Reading the interface between an antibody and an ArsR-type domain

The target, an ArsR-type helix-turn-helix protein from Loktanella: MIMDENALAAAATVLHEMGGTVRLSVLCALRGGPRTVSQLQGAVDVPQALVSNHLRRLRAAGLVRSDRSPDDARIIFYSIADDRIHRVLDALSL

The starting antibody Fv: VH: EVQLVESGGSVVQPGRALRLSCAASGITLSKHDMYWVRQAPGKGLEWLGYIGRIVKLIYYADSVKGRFTISRDNSKNTLYLQMNSLRIEDTAVYYCAKQHYYSRTRYLGLDVWGQGTTVTVSS VL: QSVLTQPRSVSGSPGQSVTISCTGTSSDGGNLSFLSWYQQHPGKAPKFMIYDVSKRPSGVPDRFSGSKSGNTASLIISGLQAEDEADYYCSSLGGKELRVFGGGTQLTVL

Co-folded model of the target and the binder:
């Protein structure tokens, strides 16, 4: 079987970005619905700067997206953007 | 059919503690996001807290943070609300509710509610 | 102060349509895109009526509908029936509190 090198590299990137304990915990929290940075920080108990850095990585990888609150543009809600995340977490019993 | 049944409500004095239970049937509780919501007599609905399915992510309303604790016993398929340092203003009907699974459909509503259990705090 | 503002009461006659509004305020930075509606008869638990602004759960009649314009969501009940007399609550995600409820609207059917 000949593997597609582009598909393999894309999959490896997804798994790599999911594989940090903090990023995985963030993704698990986002399965419950969209969350702000403050709400994610409270759930994973790490400094806000670290949460923000992990969210930046997840967003750059297309795994999460951000939407500004229409009521207060300073408030950003993060949500899972890639349906594969739900299926991977299900397979891991998460 | 999915059912949630609250119990443990009673009449207690201020400063006392009480534990409410929410027994689930028709679902595996640990695979669902769950809420506690209360309603004071003649008043509206007030969100109290949330417990997530897998990582036990727990959030509390500011009005009860530090006094109330949410926990889950997966072997009994039961959700708990431990209420400490009860105040007269905690008098309410207490509901547990299940969030519809958030997935591709964005089901962020509370689709199943229990019948409620009444807590009265009076001297 | 409530993040979601609803009128205290509305009324209508059988067969008419009524609209119940739910307006977001800036105090908690909520997001109406995740808004849901609940019906509560006296002495009963709330019932899930509308989710994601405008979608109906299974078993909810299509005379119940929802919409959003700007910072105001609306629950519209057409073909009003006596059993629709109840309290109605909107709820959404909040920016500070995880979830917020509106103050509730009492619907009277005359």
């Amino acid at each position: 079987m000949i593997m597609d090198e582009n598909a393999l590299a894309a999959a490896a990137t997804v798994l790599h970005e999911m594989g940090g304990t903090v990023r995985l915990s963030v993704l698990c929290a986002l399965r419950g619905g969209p969350r702000t940075v403050s709400q994610l920080q409270g759930a994973v108990d790490v400094p806000q700067a670290l949460v923000s850095n992990h969210l930046r990585r997840l967003r750059a990888a297309g795994l999460v997206r951000s939407d500004r609150s229409p009521d207060d543009a300073r408030i950003i809600f993060y949500s899972i953007a890639d349906d594969r995340i739900h299926r991977v977490l299900d397979a891991l019993s998460l | 059919e999915v059912q949630l049944v609250e119990s443990g409500g009673s009449v207690v004095q201020p400063g006392r503690a009480l534990r409410l239970s929410c027994a689930a049937s028709g679902i595996t509780l640990s695979k669902h996001d769950m809420y506690w919501v209360r309603q004071a007599p003649g008043k509206g609905l007030e969100w109290l807290g949330y417990i997530g399915r897998i990582v036990k992510l727990i959030y509390y309303a500011d009005s009860v943070k530090g006094r109330f604790t949410i926990s889950r016993d997966n072997s009994k398929n039961t959700l708990y609300l431990q209420m400490n340092s009860l105040r007269i203003e905690d008098t309410a009907v207490y509901y547990c509710a299940k969030q519809h699974y958030y997935s591709r459909t964005r089901y962020l509503g509370l689709d199943v509610w229990g019948q409620g259990t009444t807590v009265t705090v009076s001297s | 102060q409530s993040v979601l503002t609803q009128p205290r009461s509305v009324s209508g006659s059988p067969g008419q349509s009524v609209t119940i509004s739910c307006t977001g305020t800036s105090s908690d930075g909520g997001n109406l895109s995740f808004l849901s509606w609940y019906q509560q008869h006296p002495g009963k638990a709330p019932k899930f009526m509308i989710y994601d602004v405008s979608k109906r759960p299974s078993g909810v009649p299509d005379r119940f509908s929802g919409s959003k314009s700007g910072n105001t969501a609306s629950l519209i009940i057409s073909g009003l029936q006596a059993e629709d007399e109840a309290d109605y609550y909107c709820s959404s995600l909040g920016g500070k509190e995880l979830r917020v409820f509106g103050g509730g609207t009492q619907l009277t059917v005359l």

The site spans target helices bearing Cys28, Ala43 and Asp83, a loop around Pro34, and the stretch from Asp67 to Phe77. Antibody residues are marked VH or VL and numbered sequentially along each chain; unmarked residues are the target's. All structures and binding effects here are computed, not measured. Each step alters the parent sequence, the best design so far.

VH Arg53 lies near the like-charged Arg31, and VH Arg104 forms a salt bridge with Asp83. Is VH Arg53Tyr/Arg104Lys a downgrade? Yes, a predicted downgrade. Both new side chains only graze the target. Lysine keeps the charge but loses the bridge, which may outweigh any relief from repulsion.

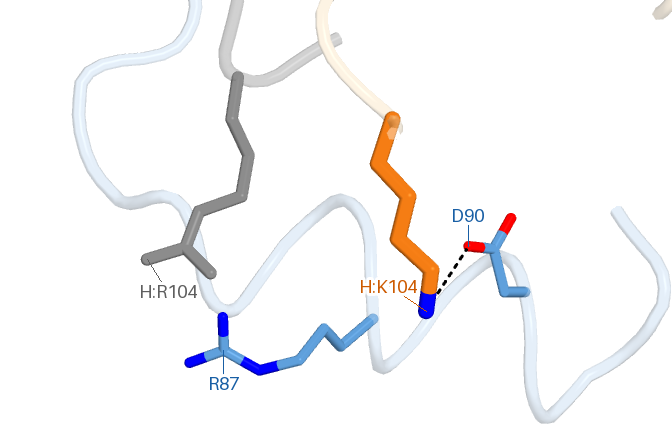
VH Arg104Lys near Arg87 and Asp90, old binder overlaid on the new pose, with old side chains gray, new ones orange and target residues blue. In every panel, a dashed line is a polar contact in that particular model; the text follows the consensus of the predictions, so the two can differ.

VH Tyr50 hydrogen-bonds to Arg35, VL Asn31 rests on Phe77, and VL Leu93 on Pro34. What should VH Tyr50Phe/VL Asn31Lys/VL Leu93Pro do to binding? It is expected to diminish it greatly. No reliable pose emerges. Phenylalanine lacks the hydrogen-bonding hydroxyl, but the three effects cannot be separated.

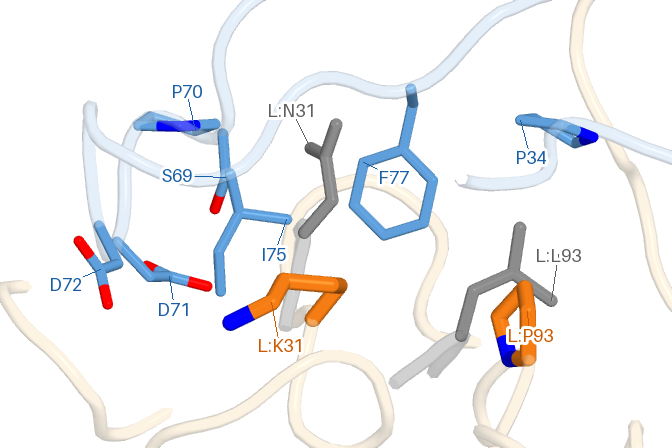
VL Asn31Lys/Leu93Pro with Pro34, Ser69 and Phe77.

VL Ser26 brushes Asp71, and VL Phe34 lies against Pro34. Is VL Ser26Asp/Phe34Leu affinity-enhancing, reducing or neutral? Strongly reducing, by prediction, with no dependable pose. Aspartate could repel Asp71, and leucine lacks the flat aromatic face that suits a proline ring.

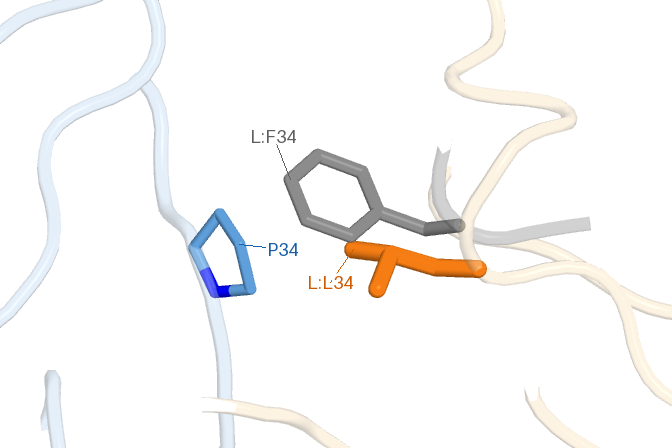
VL Phe34Leu with Pro34.

VH Arg104 pairs with Asp83 but sits near Arg87, while the VL Gly30 backbone bonds to Ser69. What follows from VH Arg104Ser/VL Gly30Val? Enhanced predicted binding, and both swaps carry forward. The serine meets Ala81 and hydrogen-bonds to Asp83 through backbone and side chain, although VL positions 29 and 30 lose their bonds to Ser69. A small, neutral residue may engage Asp83 without repelling Arg87, as neither arginine nor lysine could.

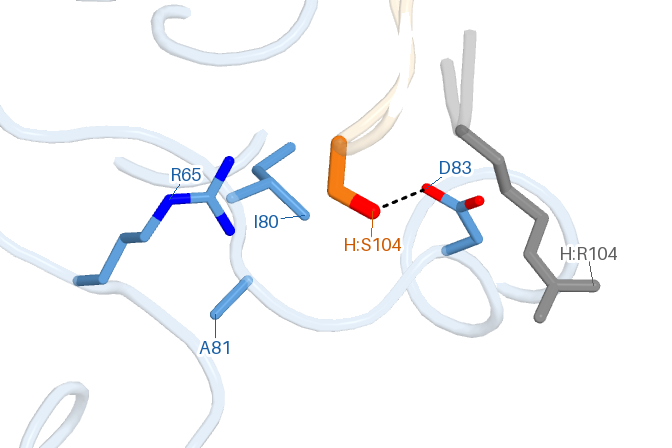
VH Arg104Ser with Ala81 and Asp83, old binder overlaid on the new pose.

VL Leu93 covers Pro34, and the VL Gly94 backbone bonds to Gln39. Does VL Leu93Ser/Gly94Ser tighten or loosen the modelled complex? It loosens it. Both serines make only glancing contact, and VH Ile54 and Val55 lose their packing. Serine is probably too small and polar to cover Pro34, and the loop may need glycine's flexibility.

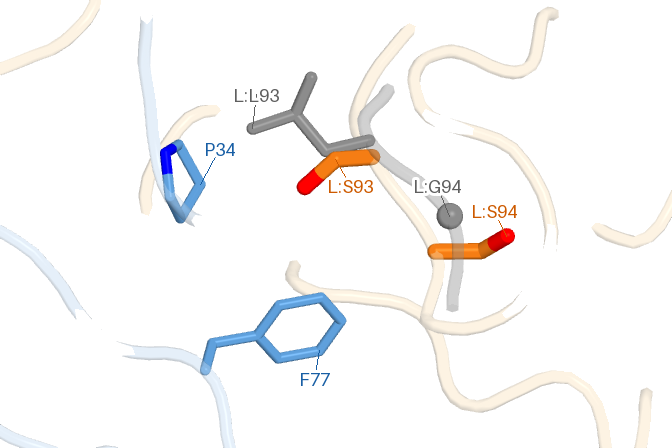
VL Leu93Ser/Gly94Ser with Pro34 and Phe77.

VH Thr105 skims Asp83, as VL Ser26 does Asp71. Is VH Thr105Asp/VL Ser26Ile a downgrade? No, essentially a lateral move in the prediction, so the parent sequence stays. The isoleucine leans on Asp71 and the new aspartate finds no stable partner. A greasy contact with a charged residue probably offers little.

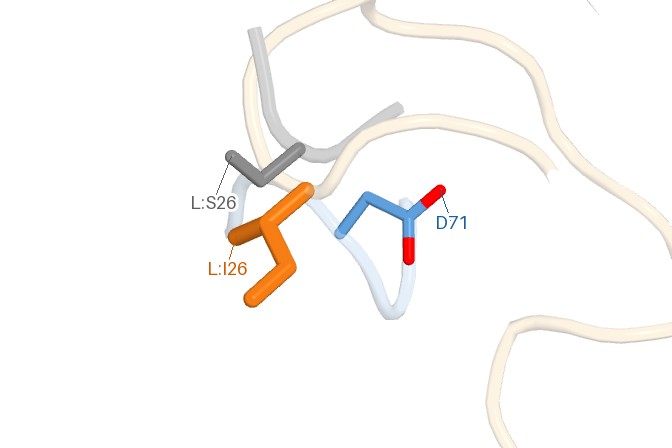
VL Ser26Ile with Asp71.

VH Leu57 sits on Ala29 and Ala43, while VL Leu32 has no lasting contact. What is the expected effect of VH Leu57Phe/VL Leu32Pro? It should enhance binding, and both swaps are kept. Phenylalanine also reaches Cys28, proline meets Pro70, and VL Gly29 regains its bond to Ser69. The larger ring plausibly fills the nonpolar patch, and proline may steady its loop; either could account for the gain.

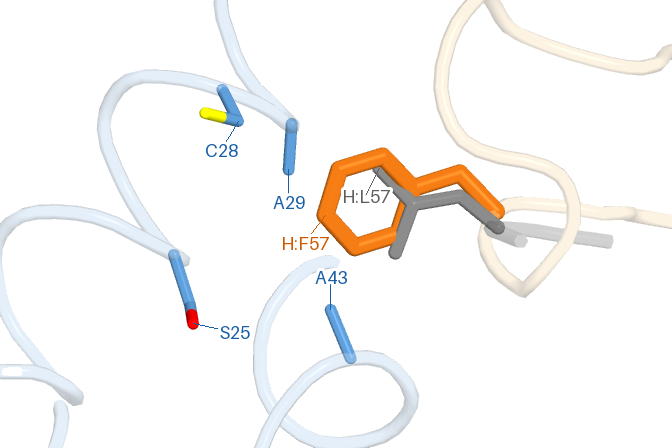
VH Leu57Phe with Cys28, Ala29 and Ala43.

VH Ile58 holds no contact, VL Asn31 touches Pro70 and Phe77, and VL Leu93 touches Pro34. Which category fits VH Ile58Lys/VL Asn31His/VL Leu93Pro? Affinity-enhancing in the model, and all three join the parent sequence. Histidine spans Pro34, Asp67 and Phe77, proline keeps the Pro34 contact, and lysine gains none. The histidine ring may suit this partly aromatic surface. VL Leu93Pro is evidently tolerable here, which casts suspicion on its earlier companions.

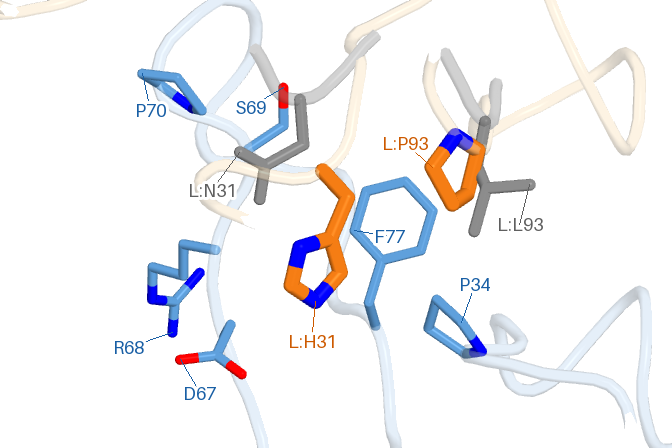
VL Asn31His/Leu93Pro with Pro34, Asp67 and Phe77.

VH Lys56 grazes Ser25 and Ala43, and VH Arg106 bridges to Asp83 near Arg65. What is the consequence of VH Lys56Glu/Arg106Lys? Predicted binding is about unaltered, and neither swap is kept. Neither new residue holds a contact. Perhaps repulsion from Arg65 was offsetting the lost salt bridge.

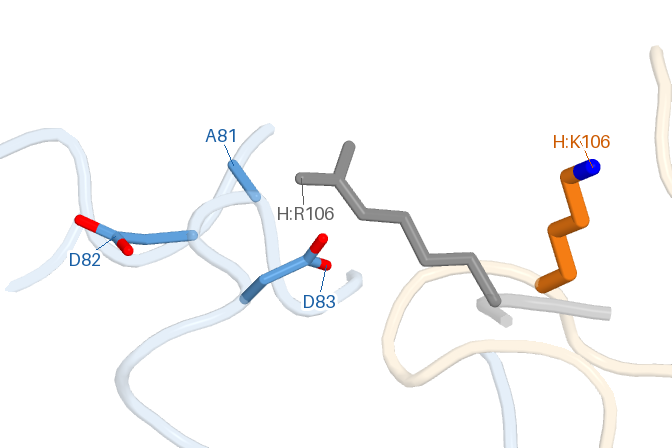
VH Arg106Lys with Ala81, Asp82 and Asp83.

VH Ser103 lightly touches the helix from Asp83 to Asp90, and VL Phe34 still covers Pro34. Does VH Ser103His/VL Phe34Glu tighten or loosen the modelled complex? It loosens it sharply, leaving no trustworthy pose. A carboxylate makes a poor cover for proline, though histidine might also crowd the helix.

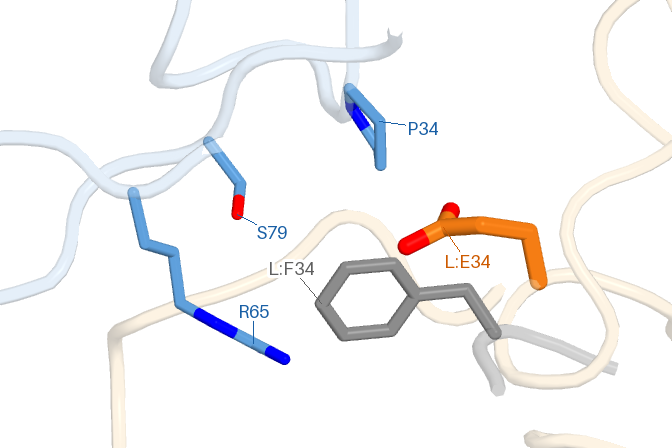
VL Phe34Glu with Pro34, Arg65 and Ser79.

VL Ser26 skirts Asp71 and Asp72, and VL Gly94 bonds to Gln39. Is VL Ser26Ala/Gly94Lys a downgrade? Yes, a large predicted one, with the pose left uncertain. Since VL position 26 accepted isoleucine, the likelier cause is a bulky side chain replacing the glycine.

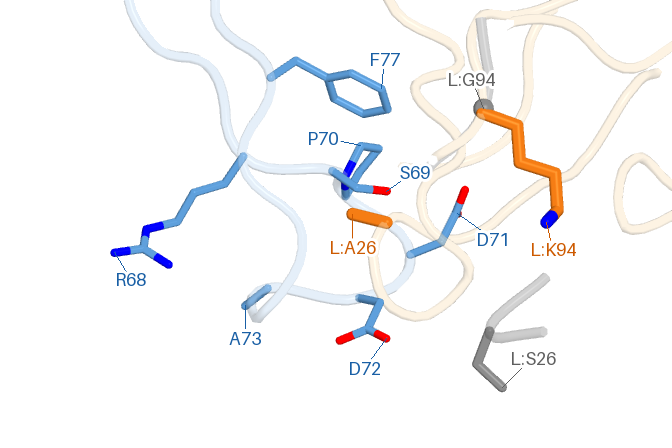
VL Ser26Ala/Gly94Lys near Asp71, Asp72 and Phe77, overlaid on the earlier design's pose.

The VL Val30 backbone now bonds to Ser69 and Asp71, and VL Leu98 lies along Arg35. How should VL Val30Lys/Leu98Glu affect binding? It is expected to diminish it severely, and no convincing pose forms. Both new charges look complementary to their neighbours, but they may disturb the loop shape or nonpolar packing.

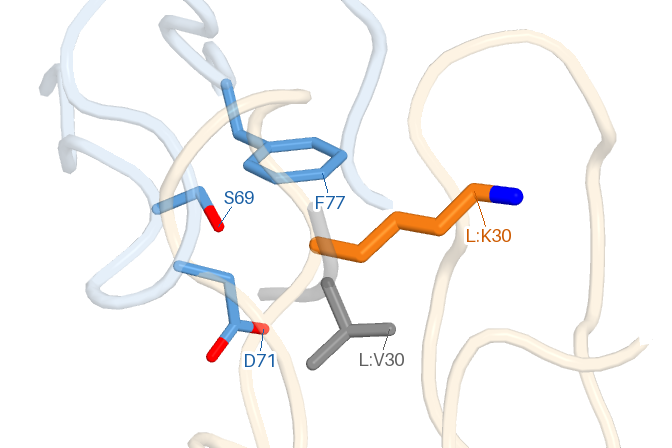
VL Val30Lys with Ser69, Asp71 and Phe77, overlaid on the earlier design's pose.

VH Asp33 brushes Arg31 and Gly32, VH Phe57 covers Cys28, Ala29 and Ala43, and VL Pro32 meets Asp67 and Pro70. How would you classify VH Asp33Leu/VH Phe57Leu/VL Pro32Arg? Strongly affinity-reducing, as computed, with no settled pose. Earlier designs docked with VH Leu57, so the lost acid near Arg31 or the lost proline probably contributes.

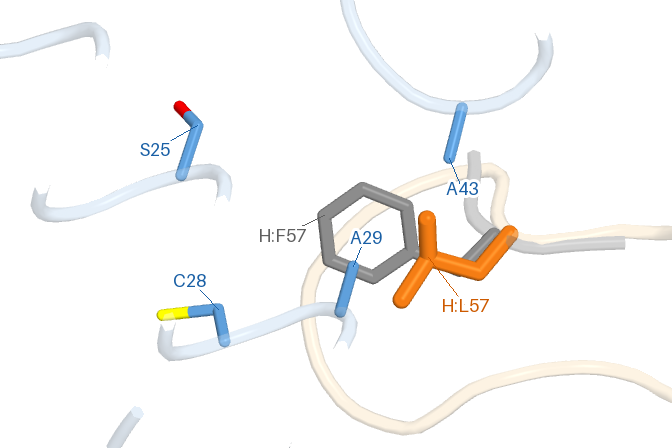
VH Phe57Leu with Cys28, Ala29 and Ala43, overlaid on the earlier design's pose.

VH Ile54 rests on Cys28, and VH Tyr101 now hydrogen-bonds to Asp90. What results from VH Ile54Val/Tyr101Asp? Essentially unaltered predicted binding, so the parent sequence stands. Valine scarcely reaches Cys28 and aspartate loses the bond. New packing by VH Arg53 on Arg31, and by VH Thr105 on Ile80 and Ala81, may compensate.

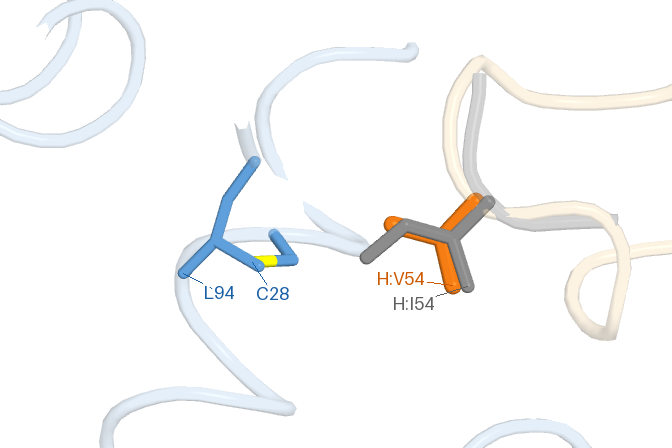
VH Ile54Val with Cys28 and Leu94.

VH Tyr102 has no persistent contact, and VL Leu98 lies along Arg35. Does VH Tyr102Arg/VL Leu98Val tighten or loosen the complex? Neither; the modelled complex holds about as well, and the swaps are not kept. The arginine finds no partner, while valine touches Arg35 and Gln39. A smaller nonpolar residue apparently suffices there.

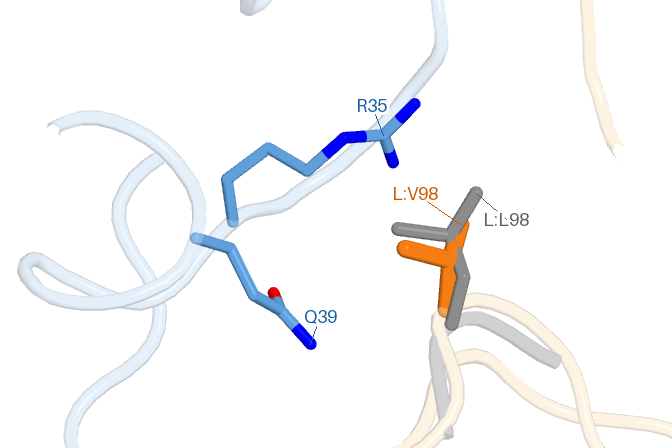
VL Leu98Val with Arg35 and Gln39.

The best design carries VH Leu57Phe/Ile58Lys/Arg104Ser and VL Gly30Val/Asn31His/Leu32Pro/Leu93Pro. It is predicted to bind far better than the start, with a confidently modelled interface.

Its sequence: VH: EVQLVESGGSVVQPGRALRLSCAASGITLSKHDMYWVRQAPGKGLEWLGYIGRIVKFKYYADSVKGRFTISRDNSKNTLYLQMNSLRIEDTAVYYCAKQHYYSSTRYLGLDVWGQGTTVTVSS VL: QSVLTQPRSVSGSPGQSVTISCTGTSSDGVHPSFLSWYQQHPGKAPKFMIYDVSKRPSGVPDRFSGSKSGNTASLIISGLQAEDEADYYCSSPGGKELRVFGGGTQLTVL

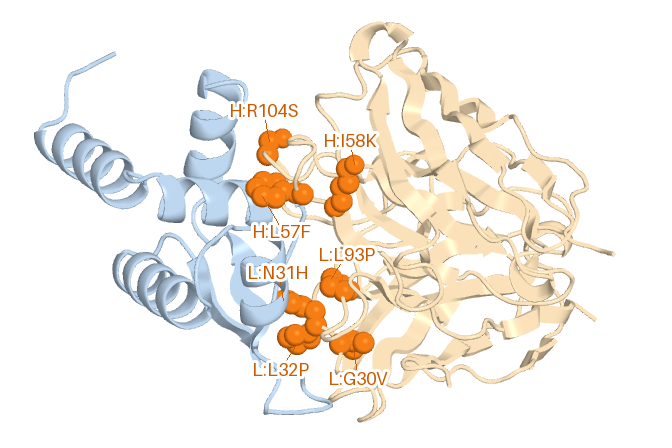
The final complex, target pale blue and binder pale orange, with side chains changed from the start as orange spheres.

Because the swaps came in groups, individual preferences remain inferences. The predictions favor surrounding Pro34 with rings and nonpolar side chains: VL Phe34, VL His31, VL Pro93 and VH Leu108. They also favor an aromatic at VH 57 over Cys28, Ala29 and Ala43, proline at VL 32 against Pro70, a nonpolar residue at VL 98 along Arg35, and a small polar one at VH 104. Hydrogen bonds from VL Gly94 and VH Tyr59 to Gln39, and from VL Val30 to Ser69 and Asp71, complete the main contacts.

The predictions disfavor replacing VL Phe34 or Gly94, putting serine at VL 93, and adding charges at VL 30, 31, 32 or 98, even where an opposite charge lies nearby.